# Substitutions in a nanobody against a molybdopterin synthase sulfur carrier subunit

The starting design was a 123-residue nanobody, modelled with both its CDRs and its framework against the molybdopterin synthase sulfur carrier subunit from Thermoprotei. All structures and binding effects described here were inferred by computation, and none was observed experimentally.

Target sequence: MKITILFFATLRDKFGKEKTVKLNRNSTRLIEVISKVDGLKEEIVEGGSIKKMYKILVNGINVEFLDKLDTLVRDGDEICIFPPAGGG

Starting nanobody: QVQLQESGGGLVQAGSSLRLACAATGSSVHLFIMGWYRQAPGKQRGMVAIINDNGRTPYADSVKGRFTISRDNAKNTVYLQMNSLKPEDTATYYCHAPAYNDDSDDDYLLEYWGQGTQVTVSS

In silico complex, binder last:
């Protein structure tokens, strides 16, 4: 499967605007996709949870309304990651 | 600042239809995604339907085949056509728009919510 990750704000400086993750499966958990991008898990995950004030959307749905890091993702899904408000 | 204003709620009988509208007004930001969420008393707020720029329109399983989301980009308005309403659809319906500015030092996700519109479906 192929997953697209879009990065916003200051995350673009670290990860670029977009990353593609390819996996040999039909579906996986969001955390597994995050773990495939070098440095991303350390940036946005702490203690098995999404760091406070980070927002992750799967196909436009904030994962807080789904299963958070356990949210199932499938081929062609789009993930958007937003960092906390800058400095403020 | 973006303001979201819902309209179209009311009290109806089971099997009826309603059409909700959400107009977005205010400062020009990119409204990448718009959607409807609902909350019944004693329940958590849940997704109903989302419309985004990539052409996907996810629906909650409980409303698939009965509800249709659509968008008028010229008016910055999203609609929810609710057919075959059930008592279980009784809730406050909230319009939601995450927004971002992709060319700013402070461009983070801004989450805009409407004040909500009540939908009550009696048996």
């Amino acid at each position: 499967m192929k997953i697209t990750i879009l990065f916003f704000a200051t995350l673009r400086d670290k990860f670029g605007k977009e990353k593609t993750v390819k996996l040999n499966r039909n579906s996986t958990r969001l955390i597994e996709v995050i773990s495939k991008v070098d440095g991303l898990k350390e940036e946005i995950v702490e203690g098995g949870s999404i760091k406070k004030m980070y927002k992750i959307l799967v196909n436009g749905i904030n994962v807080e309304f789904l299963d958070k890091l356990d949210t199932l993702v499938r081929d062609g899904d789009e993930i958007c990651i937003f960092p906390p408000a800058g400095g403020g | 600042q973006v303001q979201l204003q819902e309209s179209g709620g009311g009290l109806v009988q089971a099997g009826s239809s309603l059409r909700l509208a959400c107009a977005a007004t205010g400062s020009s930001v990119h409204l990448f995604i718009m959607g409807w969420y609902r909350q019944a008393p004693g329940k958590q707020r849940g997704m109903v339907a989302i419309i985004n720029d990539n052409g996907r329109t996810p629906y909650a399983d409980s409303v698939k085949g009965r509800f249709t989301i659509s968008r008028d980009n010229a008016k910055n308005t999203v609609y929810l056509q609710m057919n075959s309403l059930k008592p279980e659809d009784t809730a406050t319906y909230y319009c939601h728009a995450p927004a971002y500015n992709d060319d700013s030092d402070d461009d983070y996700l801004l989450e805009y919510w409407g004040q909500g519109t009540q939908v009550t479906v009696s048996s």

Numbering is sequential along each chain, with no antibody scheme applied. CDR3 lay across the target's strand residues F8, K55, L57 and F82 and reached its A9, N62 and A85. The nanobody's I33, M47, I50 and P58 met the target's loop at G60 and I61, while framework residues Y37, R45 and W113 gathered around the target's F65. In CDR2, R56 formed a salt bridge with the target's D77 and a hydrogen bond to its G76 backbone.

Each mutant was built from the current lead and compared with it. Substitutions always refer to the nanobody.

## Y100T/E111D

In CDR3, Y100 rested against the target's F8 and F82, while E111 made a salt bridge to its K55 and a hydrogen bond to its N62. The mutant underperformed the starting design in silico and was dropped. It could not be placed reliably on the target. Threonine offers less nonpolar surface and aspartate has a shorter reach, so either could have contributed.

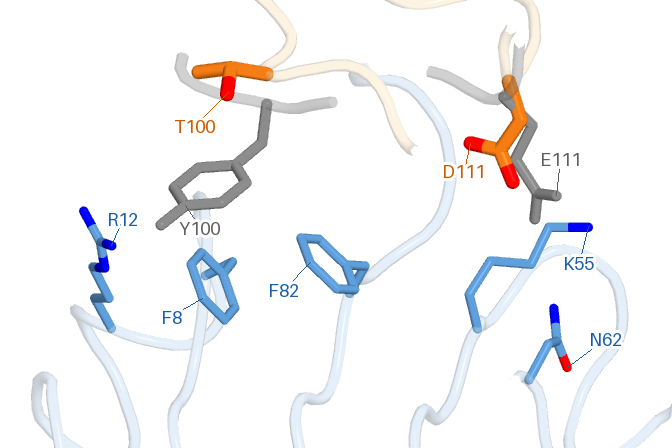
Y100T/E111D overlaid on the earlier pose near target F8, K55, N62 and F82, with old side chains gray, new ones orange and target residues blue. Each close-up shows one of several predicted models, with close polar atoms joined by dashes; a bond that most other predictions lack is treated as absent in the text.

## P98S/D107G

Both sites were in CDR3, with P98 against the target's L57 and D107 against its A9. The modelled interaction got stronger, and this mutant became the current lead.

S98 had no consistent partner, and G107 only grazed the target's F8 and A9. The nanobody settled differently, with D102 gaining contact with the target's F8 and Y108 leaving its A85. Replacing proline and introducing glycine both loosen a backbone, which may have let CDR3 fit better, but neither substitution was tested alone.

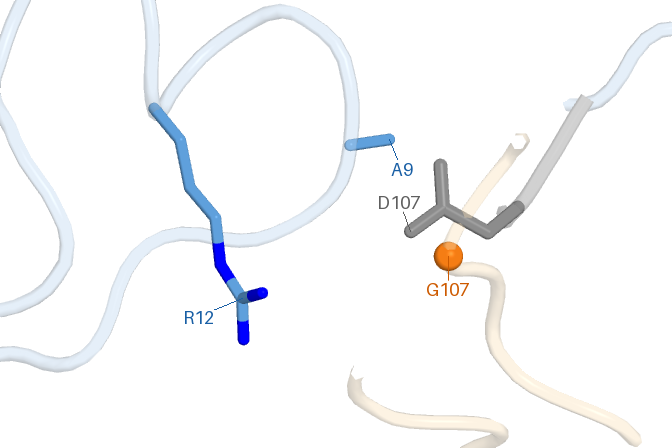
The D107G site beside target A9 and R12.

## G107P

The new glycine had only a light touch on the target's F8 and A9. With proline there, the nanobody underperformed in silico, so glycine stayed. P107 did make contact with the target's F8 and R12, but its ring restricts the backbone and removes the amide hydrogen, which may have cost more than those contacts returned.

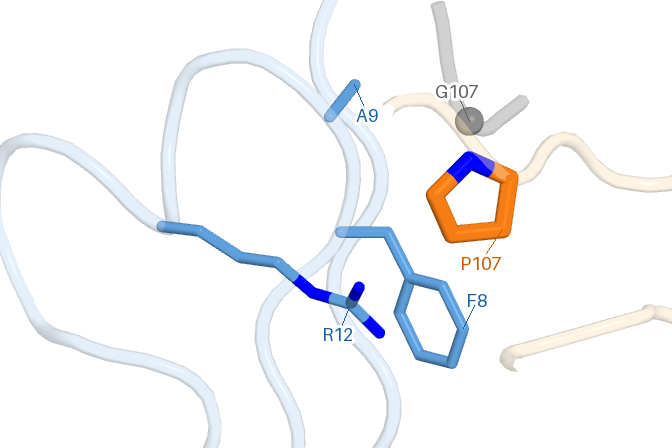
G107P with target F8, A9 and R12.

## E111Y

E111 lay against the target's K55 and paired with its charge. Tyrosine made the modelled interaction much weaker and was not kept. No dependable binding arrangement emerged, plausibly because a neutral ring cannot replace a carboxylate opposite lysine.

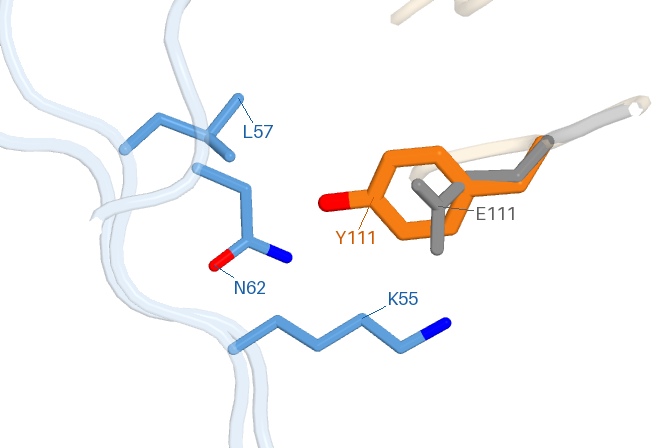
E111Y overlaid on the earlier pose beside target K55, L57 and N62.

## Y108K

Y108, in CDR3, only brushed the target's F82. The lysine mutant performed about the same in silico, and the lead was unchanged. K108 made similarly marginal contact. Trading an aromatic ring for a positive charge with so little effect suggested that this side chain contributed little.

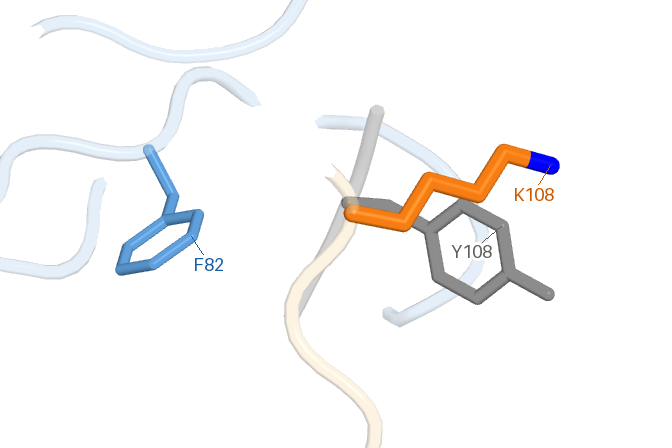
Y108K next to target F82.

## D106Y/L109D

Within CDR3, D106 skimmed the target's A9, whereas L109 nestled against its K55, L57 and F82. This pair underperformed badly in silico and was discarded. The prediction gave no trustworthy placement. A carboxylate against leucine and phenylalanine would be costly to strip of water, although the bulky tyrosine at 106 could also have interfered.

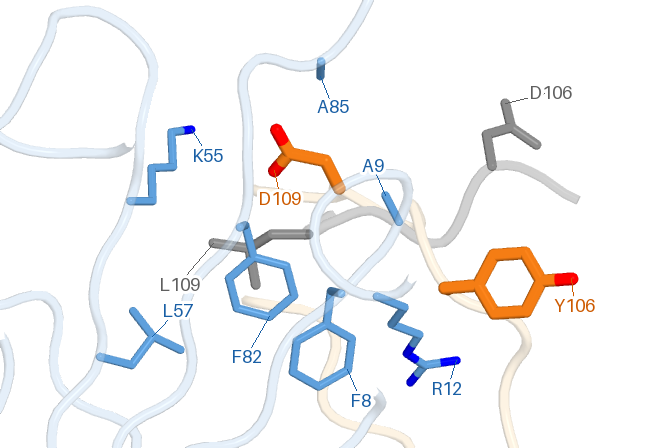
D106Y/L109D overlaid on the earlier pose near target A9, K55, L57 and F82.

## E111W

This mutant put tryptophan in place of the glutamate paired with the target's K55. The modelled interaction weakened sharply, and E111 was retained. As with tyrosine, the complex could not be modelled with confidence. The larger ring apparently offered nothing to make up for the missing charge.

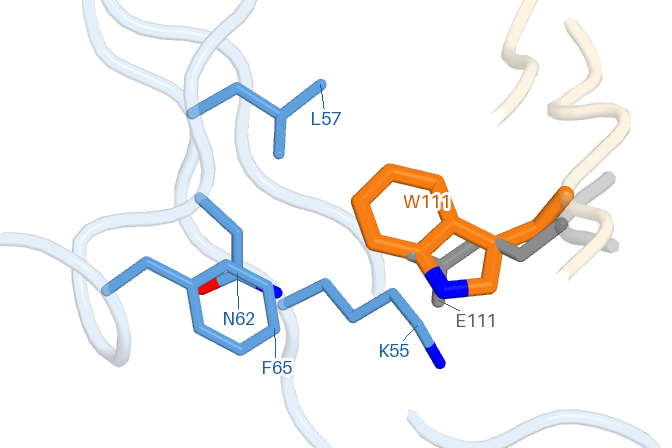
E111W among target K55, L57, N62 and F65.

## E111F

Phenylalanine replaced the same salt-bridging glutamate opposite the target's K55. It also underperformed the lead by a wide margin in silico and was set aside. Its position on the target was uncertain. Aromatic rings can interact favorably with lysine, but with or without a polar group they seemed poor replacements for this ion pair.

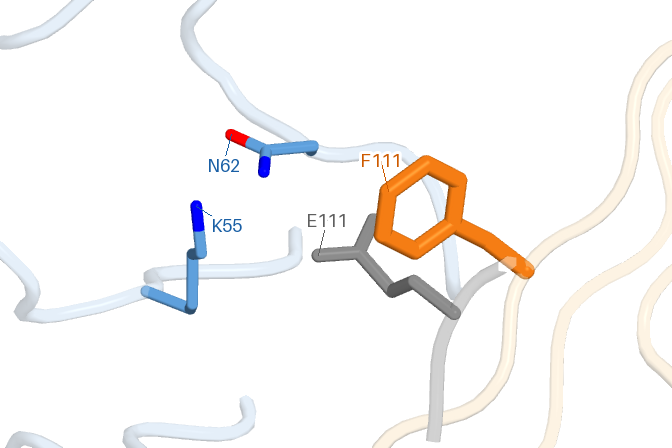
E111F near target K55 and N62.

## Y100I

Y100 still sat against the target's F8 and F82. The isoleucine mutant outperformed the lead in silico and took its place, carrying S98 and G107 forward.

I100 kept both phenylalanine contacts, and the nanobody's D106 now rested against the target's A9. The site evidently did not require an aromatic partner. A compact, branched hydrocarbon may have covered the two rings while letting the rest of CDR3 approach more closely.

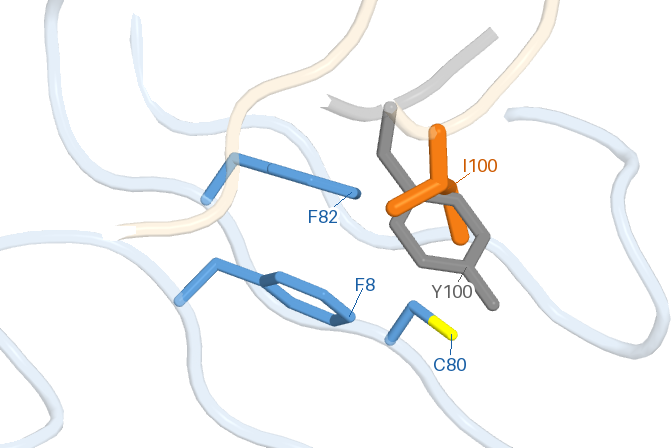
Y100I with target F8, C80 and F82.

## D106S/G107P

In the new lead, D106 contacted the target's A9, and G107 formed a backbone-to-backbone hydrogen bond with that same residue. The modelled interaction got far weaker with this pair, which was rejected.

S106 made no lasting contact, P107 leaned on the target's F8 and R12, and the nanobody's D102 lost a salt bridge to R12. Proline cannot donate a backbone hydrogen bond and had been unfavorable alone in an earlier lead, but serine's share of the loss remained unknown.

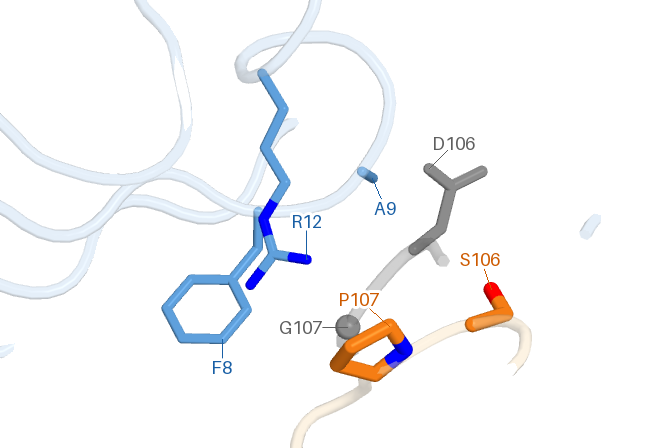
D106S/G107P beside target F8, A9 and R12.

## L109F

L109 covered the target's L57 and F82. Enlarging it to phenylalanine gave a mutant that underperformed in silico, so leucine remained. F109 touched both residues and also the target's K55, so the contacts alone did not explain the decline. A flat, rigid ring may have matched this surface less well.

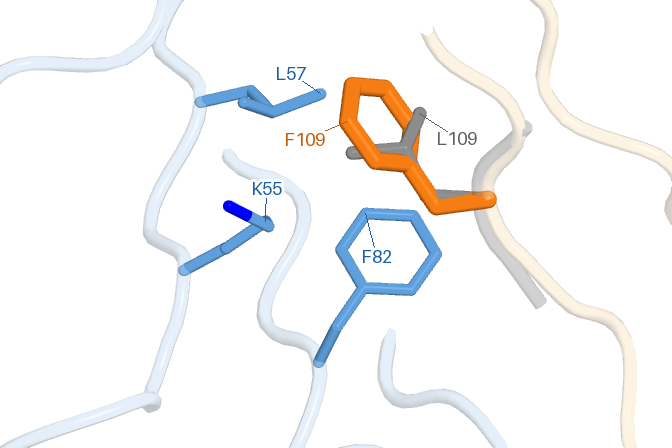
L109F against target K55, L57 and F82.

## I100W

I100 lay against the target's F8 and F82. With tryptophan, the modelled interaction became much weaker, and the lead kept isoleucine.

W100 reached further, adding the target's L57 and C80, and the nanobody's I33 and P58 gained contact with the target's G60 and I61. However, D102 traded its salt bridge with the target's R12 for a backbone hydrogen bond, D106 left the target's A9, and framework Q44 lost a hydrogen bond to the target's K68. The large ring probably displaced other parts of the interface, consistent with isoleucine also being preferred over tyrosine.

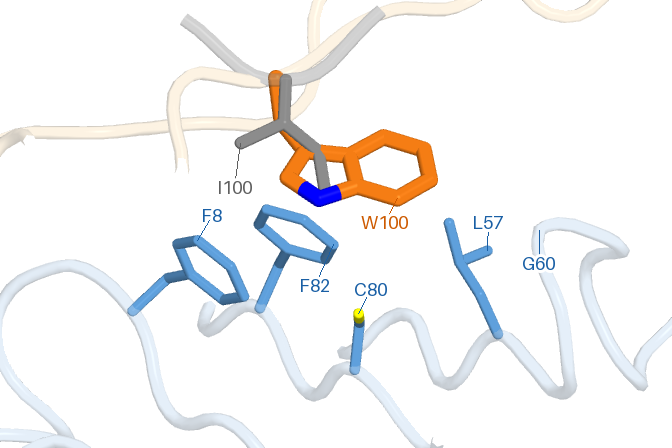
I100W among target F8, L57, G60, C80 and F82.

## I50V

I50, in CDR2, touched the target's I61. Shortening it by one carbon strengthened the modelled interaction, and this mutant became the current lead.

V50 held on to the target's I61, while the nanobody's I33 and P58 regained their starting contacts with the target's G60 and I61, respectively. The smaller side chain may have let these neighbors close in on the loop while keeping the contact nonpolar.

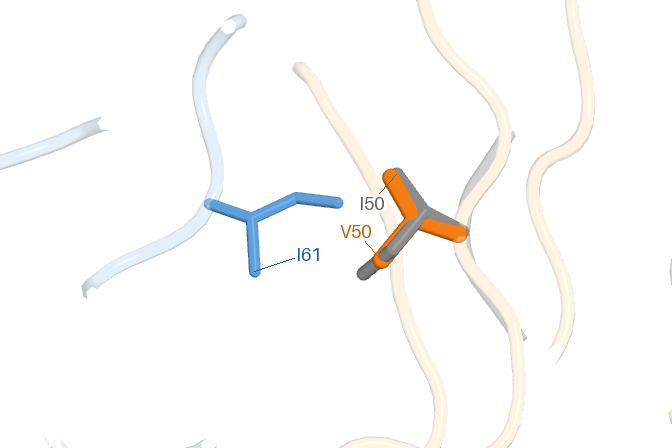
I50V next to target I61.

## D106N

D106 lay against the target's A9, shared a backbone-to-backbone hydrogen bond with it, and made another backbone hydrogen bond to the target's R12. Asparagine left the modelled interaction essentially unchanged and was not adopted. N106 kept both A9 interactions, though not the bond to R12. The negative charge therefore looked dispensable, at least with a side chain of similar shape.

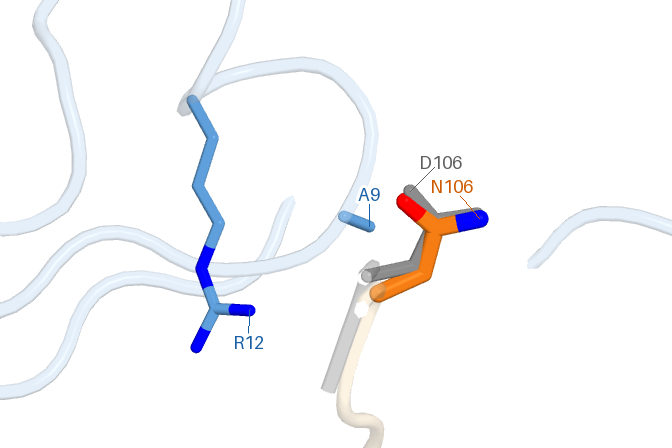
D106N beside target A9 and R12.

## L109E/E111G

L109 supplied nonpolar contact with the target's L57 and F82, and E111 supplied the salt bridge to its K55. Changing both caused a steep drop in performance in silico, and the lead stood. No credible docked arrangement was found. The pair put a charge on a greasy patch and removed an ion pair, and those effects could not be separated.

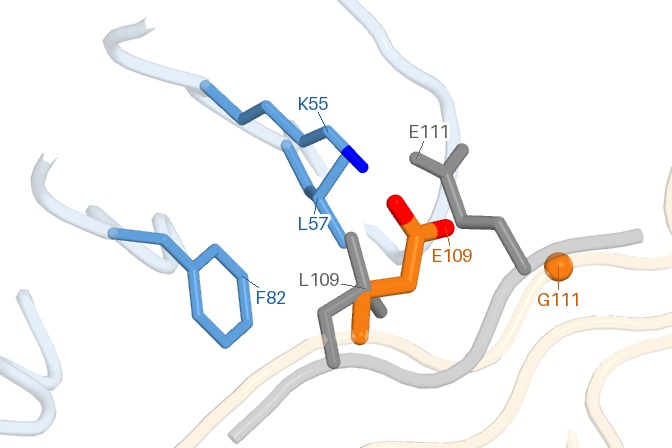
L109E/E111G near target K55, L57 and F82.

## Y108W/L109R

Y108 had glancing contact with the target's F8 and F82, while L109 sat firmly on its L57 and F82. The mutant greatly underperformed the lead in silico and was not carried forward.

W108 remained peripheral and R109 still reached the target's L57 and F82, but the nanobody's E111 lost its salt bridge to the target's K55. Arginine may have disturbed that pair by bringing another positive charge close, although this mutant alone could not assign the cause.

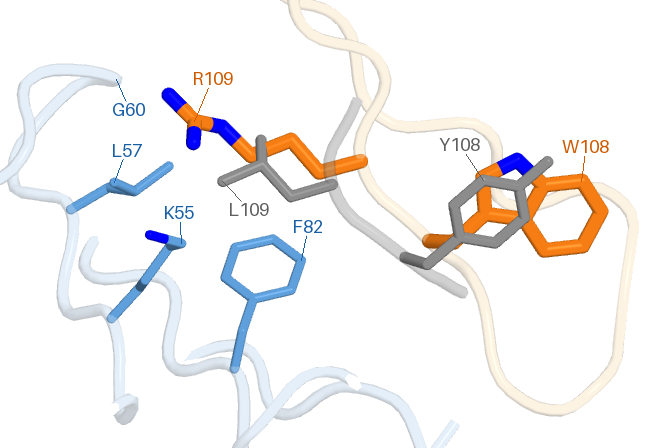
Y108W/L109R with target K55, L57, G60 and F82.

## Y108W

Here tryptophan alone replaced the tyrosine that grazed the target's F8 and F82. The mutant was level with the lead in silico, so Y108 stayed. W108 contacted the target's A9 and A85 without a predicted benefit. This supported a tolerant position 108 and pointed to L109R as the main liability in the preceding pair.

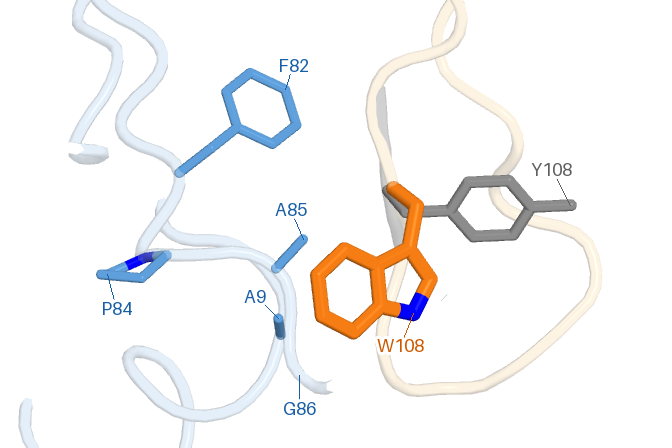
Y108W among target A9, F82, P84, A85 and G86.

## G107Y

G107 was hydrogen-bonded to the target's A9, backbone to backbone. Tyrosine weakened the modelled interaction and was dropped.

Y107 found no stable partner. The nanobody also lost the D102 salt bridge and D105 backbone hydrogen bond to the target's R12, along with the I33 contact to the target's G60. Together with the proline results, this suggested that the loop relied on glycine's small size or backbone freedom.

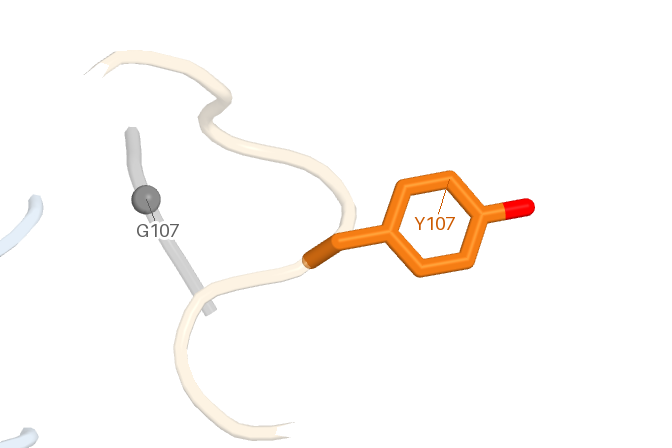
G107Y with the previous nanobody overlaid on the new pose and no target residue near enough to draw.

## E111R

Arginine reversed the charge of the glutamate bridging to the target's K55. The modelled interaction got far weaker, and glutamate was kept. The mutant could not be positioned reliably. Repulsion from lysine was plausible, but neutral aromatics had also fared very poorly, making the lost salt bridge the likeliest shared cause.

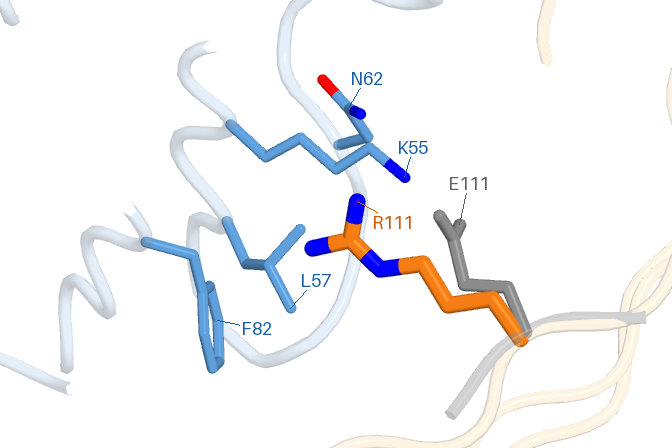
E111R overlaid on the earlier pose near target K55, L57, N62 and F82.

## The resulting design and the target's preferences

The best design overall was I50V/P98S/Y100I/D107G. It far outperformed the starting nanobody in silico, although its predicted interface was only moderately confident.

Final nanobody: QVQLQESGGGLVQAGSSLRLACAATGSSVHLFIMGWYRQAPGKQRGMVAVINDNGRTPYADSVKGRFTISRDNAKNTVYLQMNSLKPEDTATYYCHASAINDDSDDGYLLEYWGQGTQVTVSS

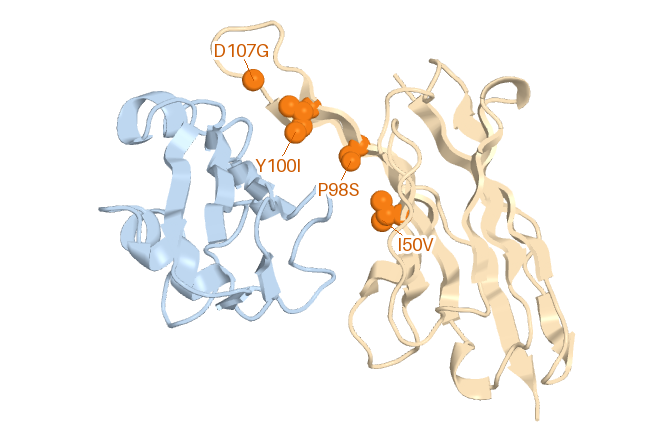
The final complex, with the target pale blue, the nanobody pale orange and side chains that differ from the start as orange spheres.

The predictions favored medium-sized aliphatic side chains on the target's hydrophobic strands: I100 against its F8 and F82, and L109 against its L57 and F82. Aromatics did worse at both positions despite sometimes touching more residues, and every mutant with a charge at 109 did far worse, though each carried a second substitution. Beside that patch, the target's K55 called for glutamate at 111.

At the target's A9 and R12, the models favored a CDR3 able to make backbone hydrogen bonds through positions 105 to 107, with glycine at 107 and a salt bridge from D102. S98 accompanied that glycine, but its own value was unresolved. Position 106 accepted asparagine, and 108 accepted lysine or tryptophan.

The target's G60 and I61 suited a compact V50 flanked by I33 and P58. The framework completed the interface, with Y37, R45, M47 and W113 around the target's F65 and L66, and Q44 bonded to its K68, although these positions were never varied. Above all, the predictions favored keeping the E111 salt bridge and avoiding bulky rings at 100 and 109, charge at 109, and proline or tyrosine at 107.